The target is a hemerythrin domain-containing protein from Comamonas, possibly a single domain of it.

Target sequence (residues unprefixed): MSAPSASALLQQQHEDIDFGVQGAMDGSSDQVELARSLELLRTHLYLEEAVLFPALEGSVGLSIMVMEREHGLMWPLMESLAQACREGAKLETMQDALDELFGLLQLHNPKEEQILYSVADDHAGLAEALAAAQVPEGWACKAVVRSRG

Starting antibody Fv (heavy chain H: and light chain L:, each numbered sequentially): VH: EVQLQESGPSLVKPSQTLSLTCSVTGDSVSNDPWSWIRKFPGNKLEYMGYIDDDGDTYYHPSLKSRISITRDTSKNQYYLQLNSVTTEDTATYYCARGYALYWGQGTSVTVSS VL: DIVLTQSPATLSVTPGDSVSLSCRASQSVGFRLHWYQQKSHESPRLLIKYINIRESGIPSRFSGSGSGTDFTLSINSVETEDFGMYFCQQKQKNQLTFGGGTKLEIK

All structures and binding outcomes here are computational predictions, and none has been measured.

Mutant 1 introduces H:D32G, H:D54N, L:Y50M and L:N94R into the starting design. H:Asp32 rests against Gly27, H:Asp54 forms a salt bridge with Lys90, L:Tyr50 lies against Gln22, Met25 and Phe102, and L:Asn94 grazes Glu92. The set is predicted to be strongly deleterious. The antibody cannot be placed reliably, so the cause is uncertain, although losing both an aromatic ring and a charge pair could contribute.

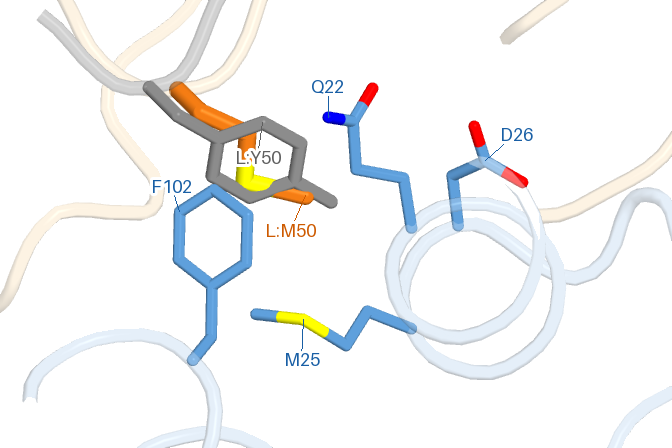
L:Y50M near target Gln22, Met25, Asp26 and Phe102, with the old side chain gray, the new one orange and target residues blue. In every panel, a dashed line is a polar contact in that particular model; the text counts only contacts that most of the models share.

Mutant 2, also made from the starting design, carries L:K49G and L:I53L. Framework residue L:Lys49 hydrogen-bonds to Gln22, while L:Ile53 brushes Gln22, Phe102 and Gln106. These mutations are expected to hurt badly. No dependable binding geometry emerges; glycine cannot supply the lysine's hydrogen bond and may also loosen the base of CDR-L2.

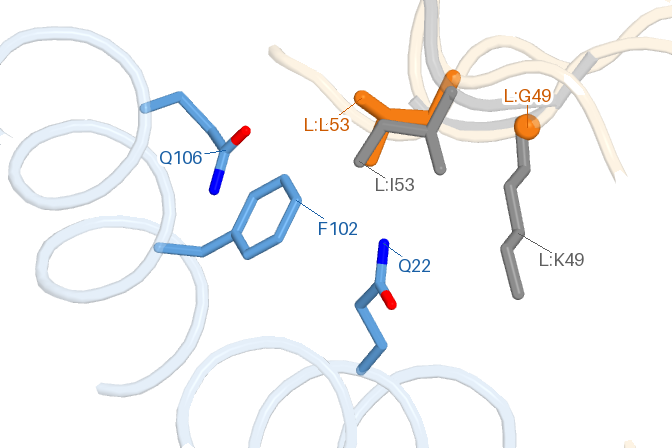
L:I53L and L:K49G near Gln22, Phe102 and Gln106.

Mutant 3 combines H:Y99L, H:L101M, L:R32H and L:L96V. H:Tyr99 and H:Leu101 meet Asp26. L:Arg32 touches Met25, hydrogen-bonds to its backbone and to Gln95, and pairs with Asp99, whereas L:Leu96 has no stable contact. The predicted effect is severely deleterious. The docking is too uncertain to apportion blame, and the starting design remains the current lead.

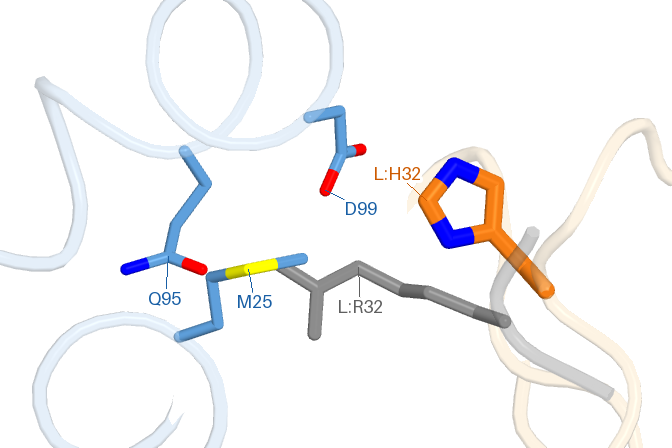
L:R32H overlaid on the earlier design's pose, with Met25, Gln95 and Asp99.

Mutant 4 pairs H:P33Y with H:L101M, replacing residues that contact Gly27 and Asp26, respectively. It is expected to help greatly and becomes the current lead. H:Tyr33 adds a main-chain hydrogen bond with Gly27 and reaches Leu91, while H:Met101 stays against Asp26. H:Asp32 and H:Tyr99 gain hydrogen bonds to the Ser29 and Asp26 backbones. Proline lacks an amide hydrogen, so replacing it plausibly lets CDR-H1 pair with this target loop, though neither mutation is tested alone.

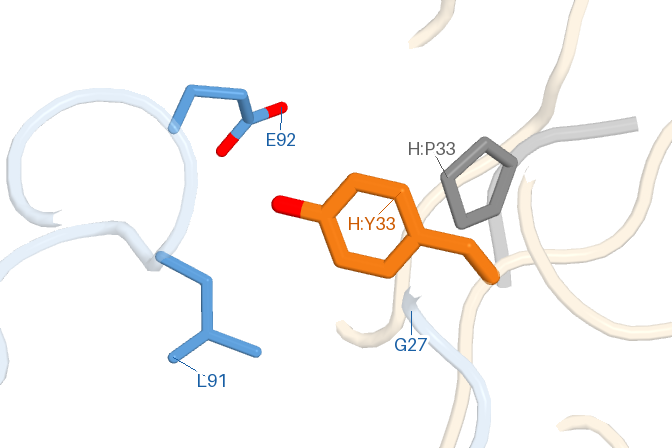
H:P33Y beside Gly27, Leu91 and Glu92.

Mutant 5 makes H:D32N and H:R97Q. H:Asp32 touches Ser28 and Ser29 and bonds to the Ser29 backbone; H:Arg97 touches Ser28 and bonds to its backbone. The pair is predicted to be neutral and is not retained. H:Asn32 bonds to both serine backbones, perhaps compensating for H:Gln97, which keeps the contact with Ser28 but loses the bond.

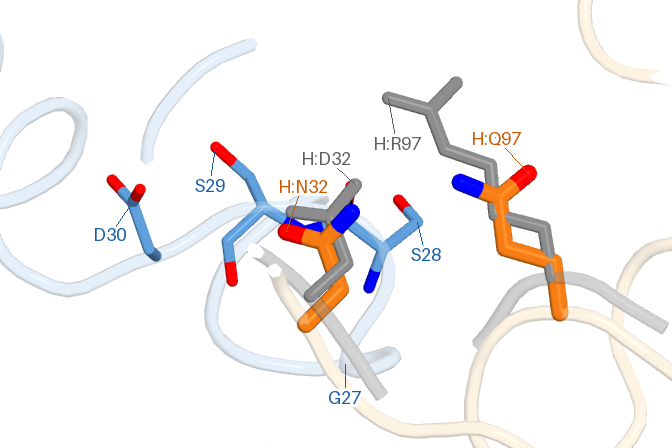
H:D32N and H:R97Q along Gly27, Ser28, Ser29 and Asp30.

Mutant 6 applies L:R32H and L:L96V to the current lead. L:Arg32 again engages Met25, Gln95 and Asp99, and L:Leu96 makes no lasting contact. This is expected to hurt considerably, and the model settles on no trustworthy arrangement. The lost salt bridge may matter in this background, but shortening L:Leu96 could equally disturb packing between the antibody chains.

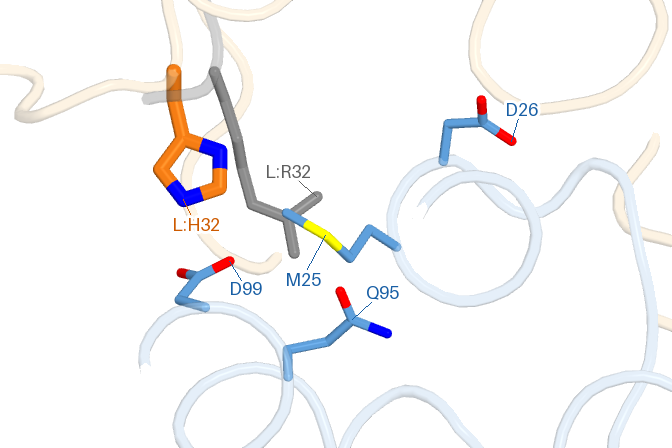
L:R32H overlaid on the earlier design's pose, with Met25, Asp26, Gln95 and Asp99.

Mutant 7 comprises H:N31D, H:Y33D, H:Y50W and H:Y99W. H:Asn31 skims Ser29 and Asp30, H:Tyr33 engages Gly27 and Leu91, H:Tyr50 hydrogen-bonds to Glu92, and H:Tyr99 covers Met25 through Gly27. Together they are predicted to be deleterious. H:Trp99 preserves its contacts and adds Gln95, but H:Asp31 sits near the like-charged Asp30, H:Asp33 leaves Leu91, and H:Trp50 loses Glu92. Extra negative charge probably suits this acidic surface poorly.

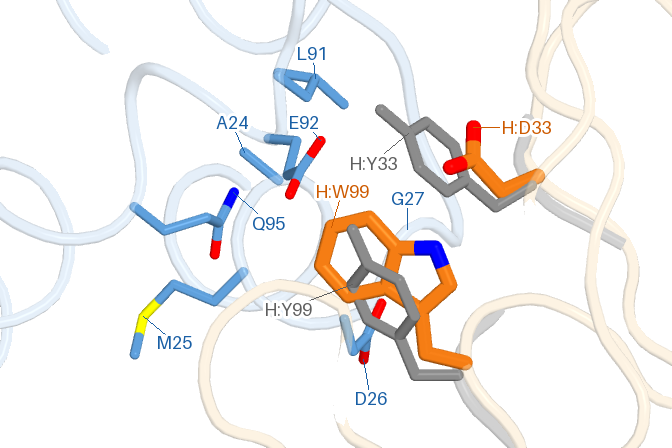
H:Y99W and H:Y33D among Met25, Asp26, Gly27, Leu91, Glu92 and Gln95.

Mutant 8 uses H:N31G and H:Y33S, shrinking the residue at the edge of Ser29 and Asp30 and the ring against Gly27 and Leu91. The predicted outcome is neutral, leaving the current lead in place. H:Gly31 remains peripheral, and H:Ser33 gives up Leu91 but keeps the main-chain bond with Gly27. That bond may therefore matter more than the ring.

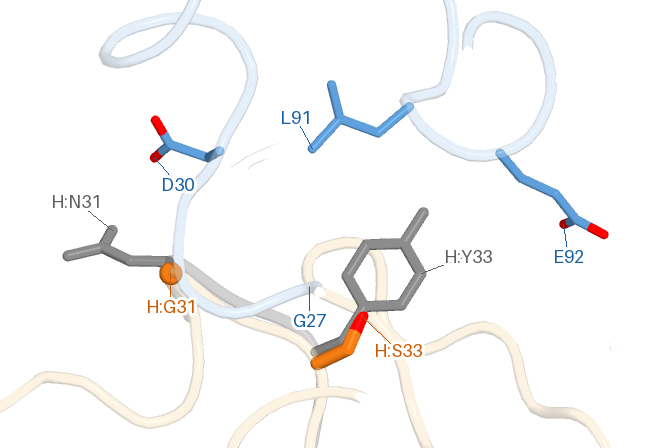
H:Y33S and H:N31G near Gly27, Asp30, Leu91 and Glu92.

Mutant 9 contains H:D56E and H:Y99L. H:Asp56 pairs with Lys90, while H:Tyr99 spans Met25 through Gly27 and shares a main-chain bond with Asp26. The combination is expected to hurt substantially. Its orientation on the target is unresolved. Leucine may cover this stretch less well than a flat ring, although the longer glutamate could also be responsible.

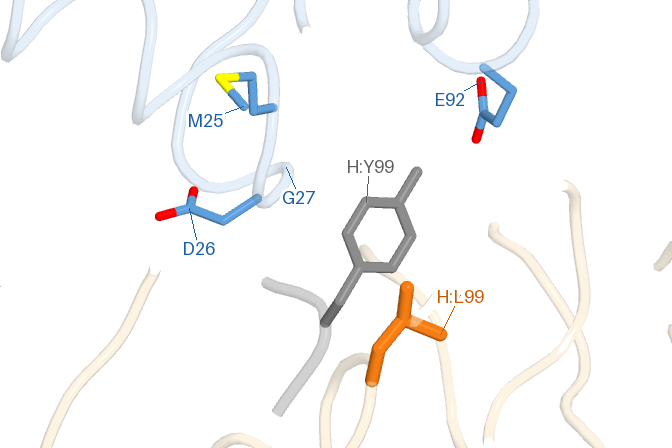
H:Y99L near Met25, Asp26, Gly27 and Glu92.

Mutant 10 brings together H:D32L, H:D52H, H:R97H and L:F31Y. H:Asp32 and H:Arg97 bond to the Ser29 and Ser28 backbones, H:Asp52 pairs with Lys90, and L:Phe31 lies on Phe102 and Gly103. A deleterious effect is predicted. L:Tyr31 extends to Gln106, but the three new heavy-chain residues touch their partners without the former polar bonds, and the H:Tyr33 bond with Gly27 disappears. These losses probably outweigh the added contact.

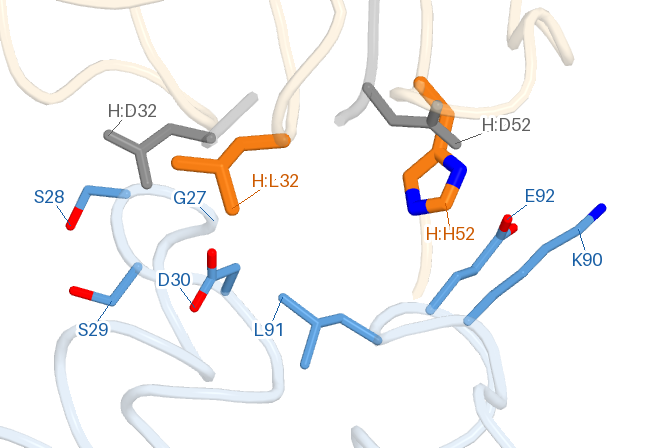
H:D32L and H:D52H near Gly27 through Asp30 and Lys90 through Glu92.

Mutant 11 carries H:D54E, H:R97L, H:Y102S and L:Y50W. H:Asp54 pairs with Lys90, H:Arg97 bonds to Ser28, and H:Tyr102 grazes that serine. L:Tyr50 bonds to the Gln22 backbone and lies against Met25 and Phe102. The mutant is predicted to be highly deleterious. L:Trp50 reaches Asp26 but loses its hydrogen bond, and all three mutated heavy-chain residues disengage. The antibody shifts and CDR-H1 loses its bonds to Gly27 and Ser29, suggesting a disrupted grip on the loop.

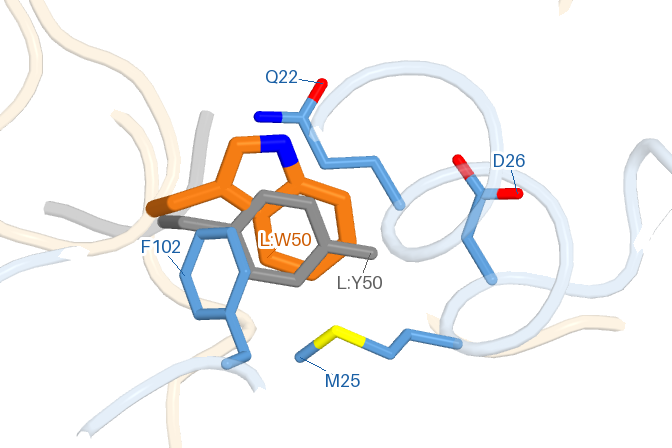
L:Y50W against Gln22, Met25, Asp26 and Phe102.

Mutant 12 introduces H:G98N and L:F31M. H:Gly98 lies at the margin of Asp26 through Ser28, and L:Phe31 covers Phe102 and Gly103. These are expected to hurt markedly. No well-defined complex results, so crowding by the asparagine and loss of the flat ring over Gly103 both remain possible explanations.

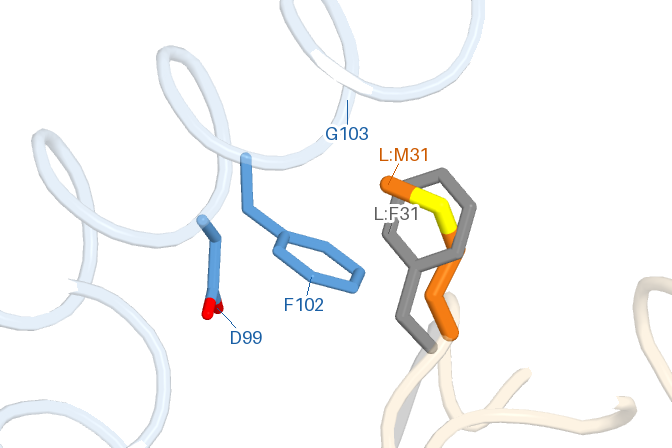
L:F31M overlaid on the earlier design's pose, with Asp99, Phe102 and Gly103.

Mutant 13 pairs H:N31R with H:D53N. H:Asn31 only brushes Ser29 and Asp30, and H:Asp53 has no persistent partner. Predicted to be beneficial, this mutant becomes the current lead. H:Asn53 hydrogen-bonds to Gln31, while H:Arg31 stays peripheral. Both mutations make the antibody less negative, which may complement the acidic target alongside the new bond.

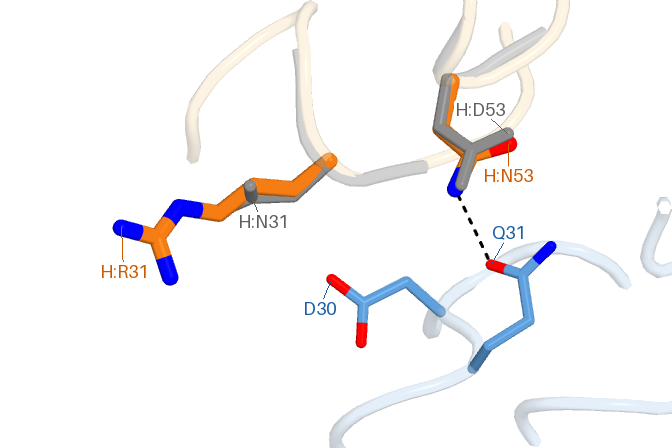
H:N31R and H:D53N near Asp30 and Gln31.

Mutant 14 combines H:R31Y, H:Y33L, L:Y50F and L:I53N. H:Arg31 skims Ser29 and Asp30, and H:Tyr33 engages Gly27, Leu91 and Glu92. L:Tyr50 meets Gln22, Met25 and Phe102, the last also touched by L:Ile53. The set is predicted to be neutral and is not carried forward. H:Tyr31 remains marginal, and H:Leu33 retains only Gly27, including the main-chain bond. L:Phe50 keeps the ring contacts and adds Asp26; its lost bond to Gln22 may be offset by a new one from L:Asn53.

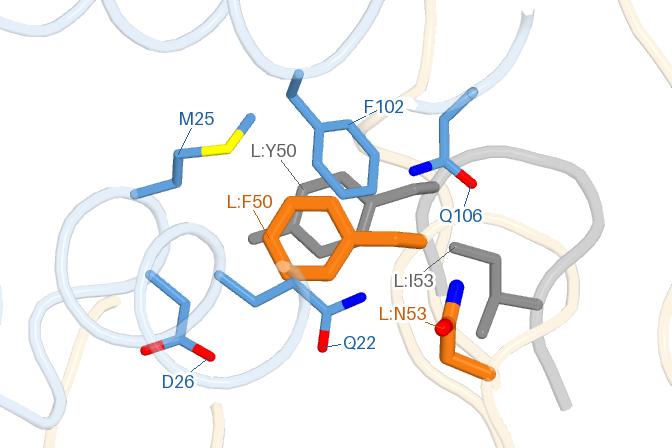
L:Y50F and L:I53N among Gln22, Met25, Asp26, Phe102 and Gln106.

Mutant 15 makes H:D32G, L:F31Y, L:R32H and L:Q92H. H:Asp32 touches Ser28, L:Phe31 covers Phe102 and Gly103, L:Arg32 engages Met25, Gln95 and Asp99, and L:Gln92 has no stable contact. The combination is expected to help and becomes the current lead. The H:Gly32 backbone bonds to Asp30, L:Tyr31 adds Asp99, and L:His32 keeps Met25 while hydrogen-bonding to Asp99. L:His92 makes no lasting contact. Elsewhere, H:Tyr50 gains a bond to Glu92, while L:Lys93 loses its salt bridge with Asp96. The first three mutations each appeared in deleterious mutants, so their effects probably depend on the accompanying changes.

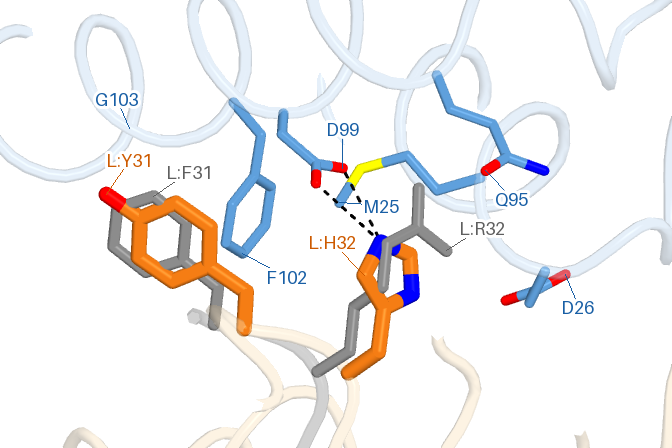
L:R32H and L:F31Y near Met25, Asp26, Gln95, Asp99, Phe102 and Gly103.

Mutant 16 contains H:Y99S and L:I53Q. H:Tyr99 lies over Asp26 and Gly27 with a main-chain bond to Asp26, and L:Ile53 touches Phe102. The pair is predicted to be strongly deleterious. H:Ser99 adds a bond to Asp26 but leaves Gly27, and L:Gln53 exchanges Phe102 for bonds to Gln22 and Gln106. CDR-H1 also loses bonds to Asp30 and Leu91. The new polar contacts apparently cannot replace the lost packing.

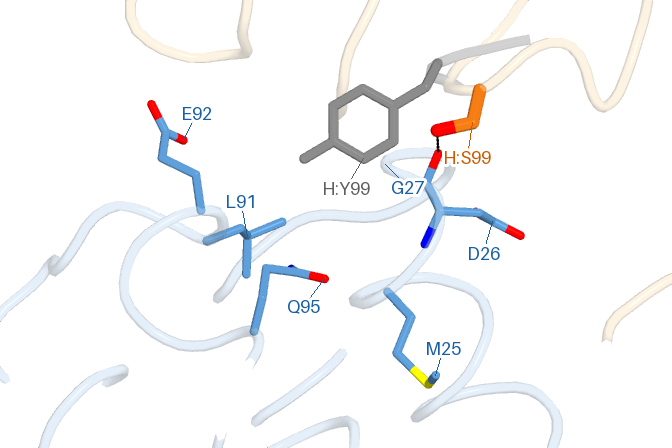
H:Y99S near Met25, Asp26, Gly27, Leu91, Glu92 and Gln95.

Mutant 15 is the best design overall, with a confidently modelled interface and a large predicted improvement over the start. It carries H:N31R, H:D32G, H:P33Y, H:D53N, H:L101M, L:F31Y, L:R32H and L:Q92H.

Final sequence: VH: EVQLQESGPSLVKPSQTLSLTCSVTGDSVSRGYWSWIRKFPGNKLEYMGYIDNDGDTYYHPSLKSRISITRDTSKNQYYLQLNSVTTEDTATYYCARGYAMYWGQGTSVTVSS VL: DIVLTQSPATLSVTPGDSVSLSCRASQSVGYHLHWYQQKSHESPRLLIKYINIRESGIPSRFSGSGSGTDFTLSINSVETEDFGMYFCQQKHKNQLTFGGGTKLEIK

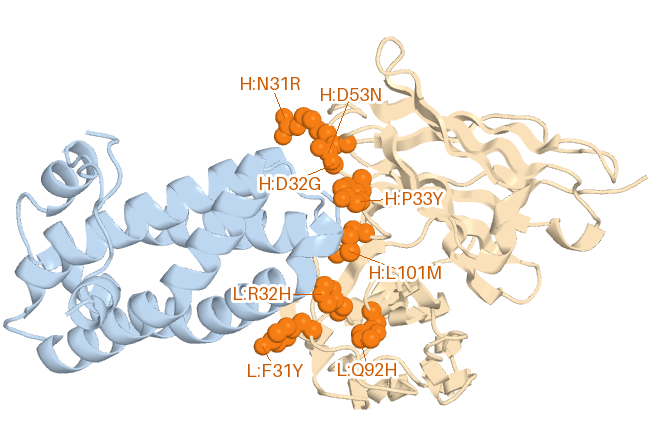
The final complex, with the target pale blue, the antibody pale orange and side chains that differ from the start shown as orange spheres.

Against this target, the predictions favor main-chain pairing with Asp26 through Asp30, using a non-proline residue at H:33 and a small or polar one at H:32. They favor aromatic rings at H:99 over Asp26 and Gly27, at L:50 against Gln22, Met25 and Phe102, and at L:31 over Phe102 and Gly103. The preferred polar partners are aspartates at H:52, H:54 and H:56 for Lys90, asparagine at H:53 for Gln31, tyrosine at H:50 for Glu92, lysine at L:49 for Gln22, and arginine or, depending on context, histidine at L:32 for Asp99.

The predictions disfavor added negative charge near Asp30, nonaromatic replacements at those three ring positions, and loss of the Lys90 salt bridges, and they give no support to enlarging H:Gly98. Because every mutant changes several residues, each of these preferences is an inference from combinations.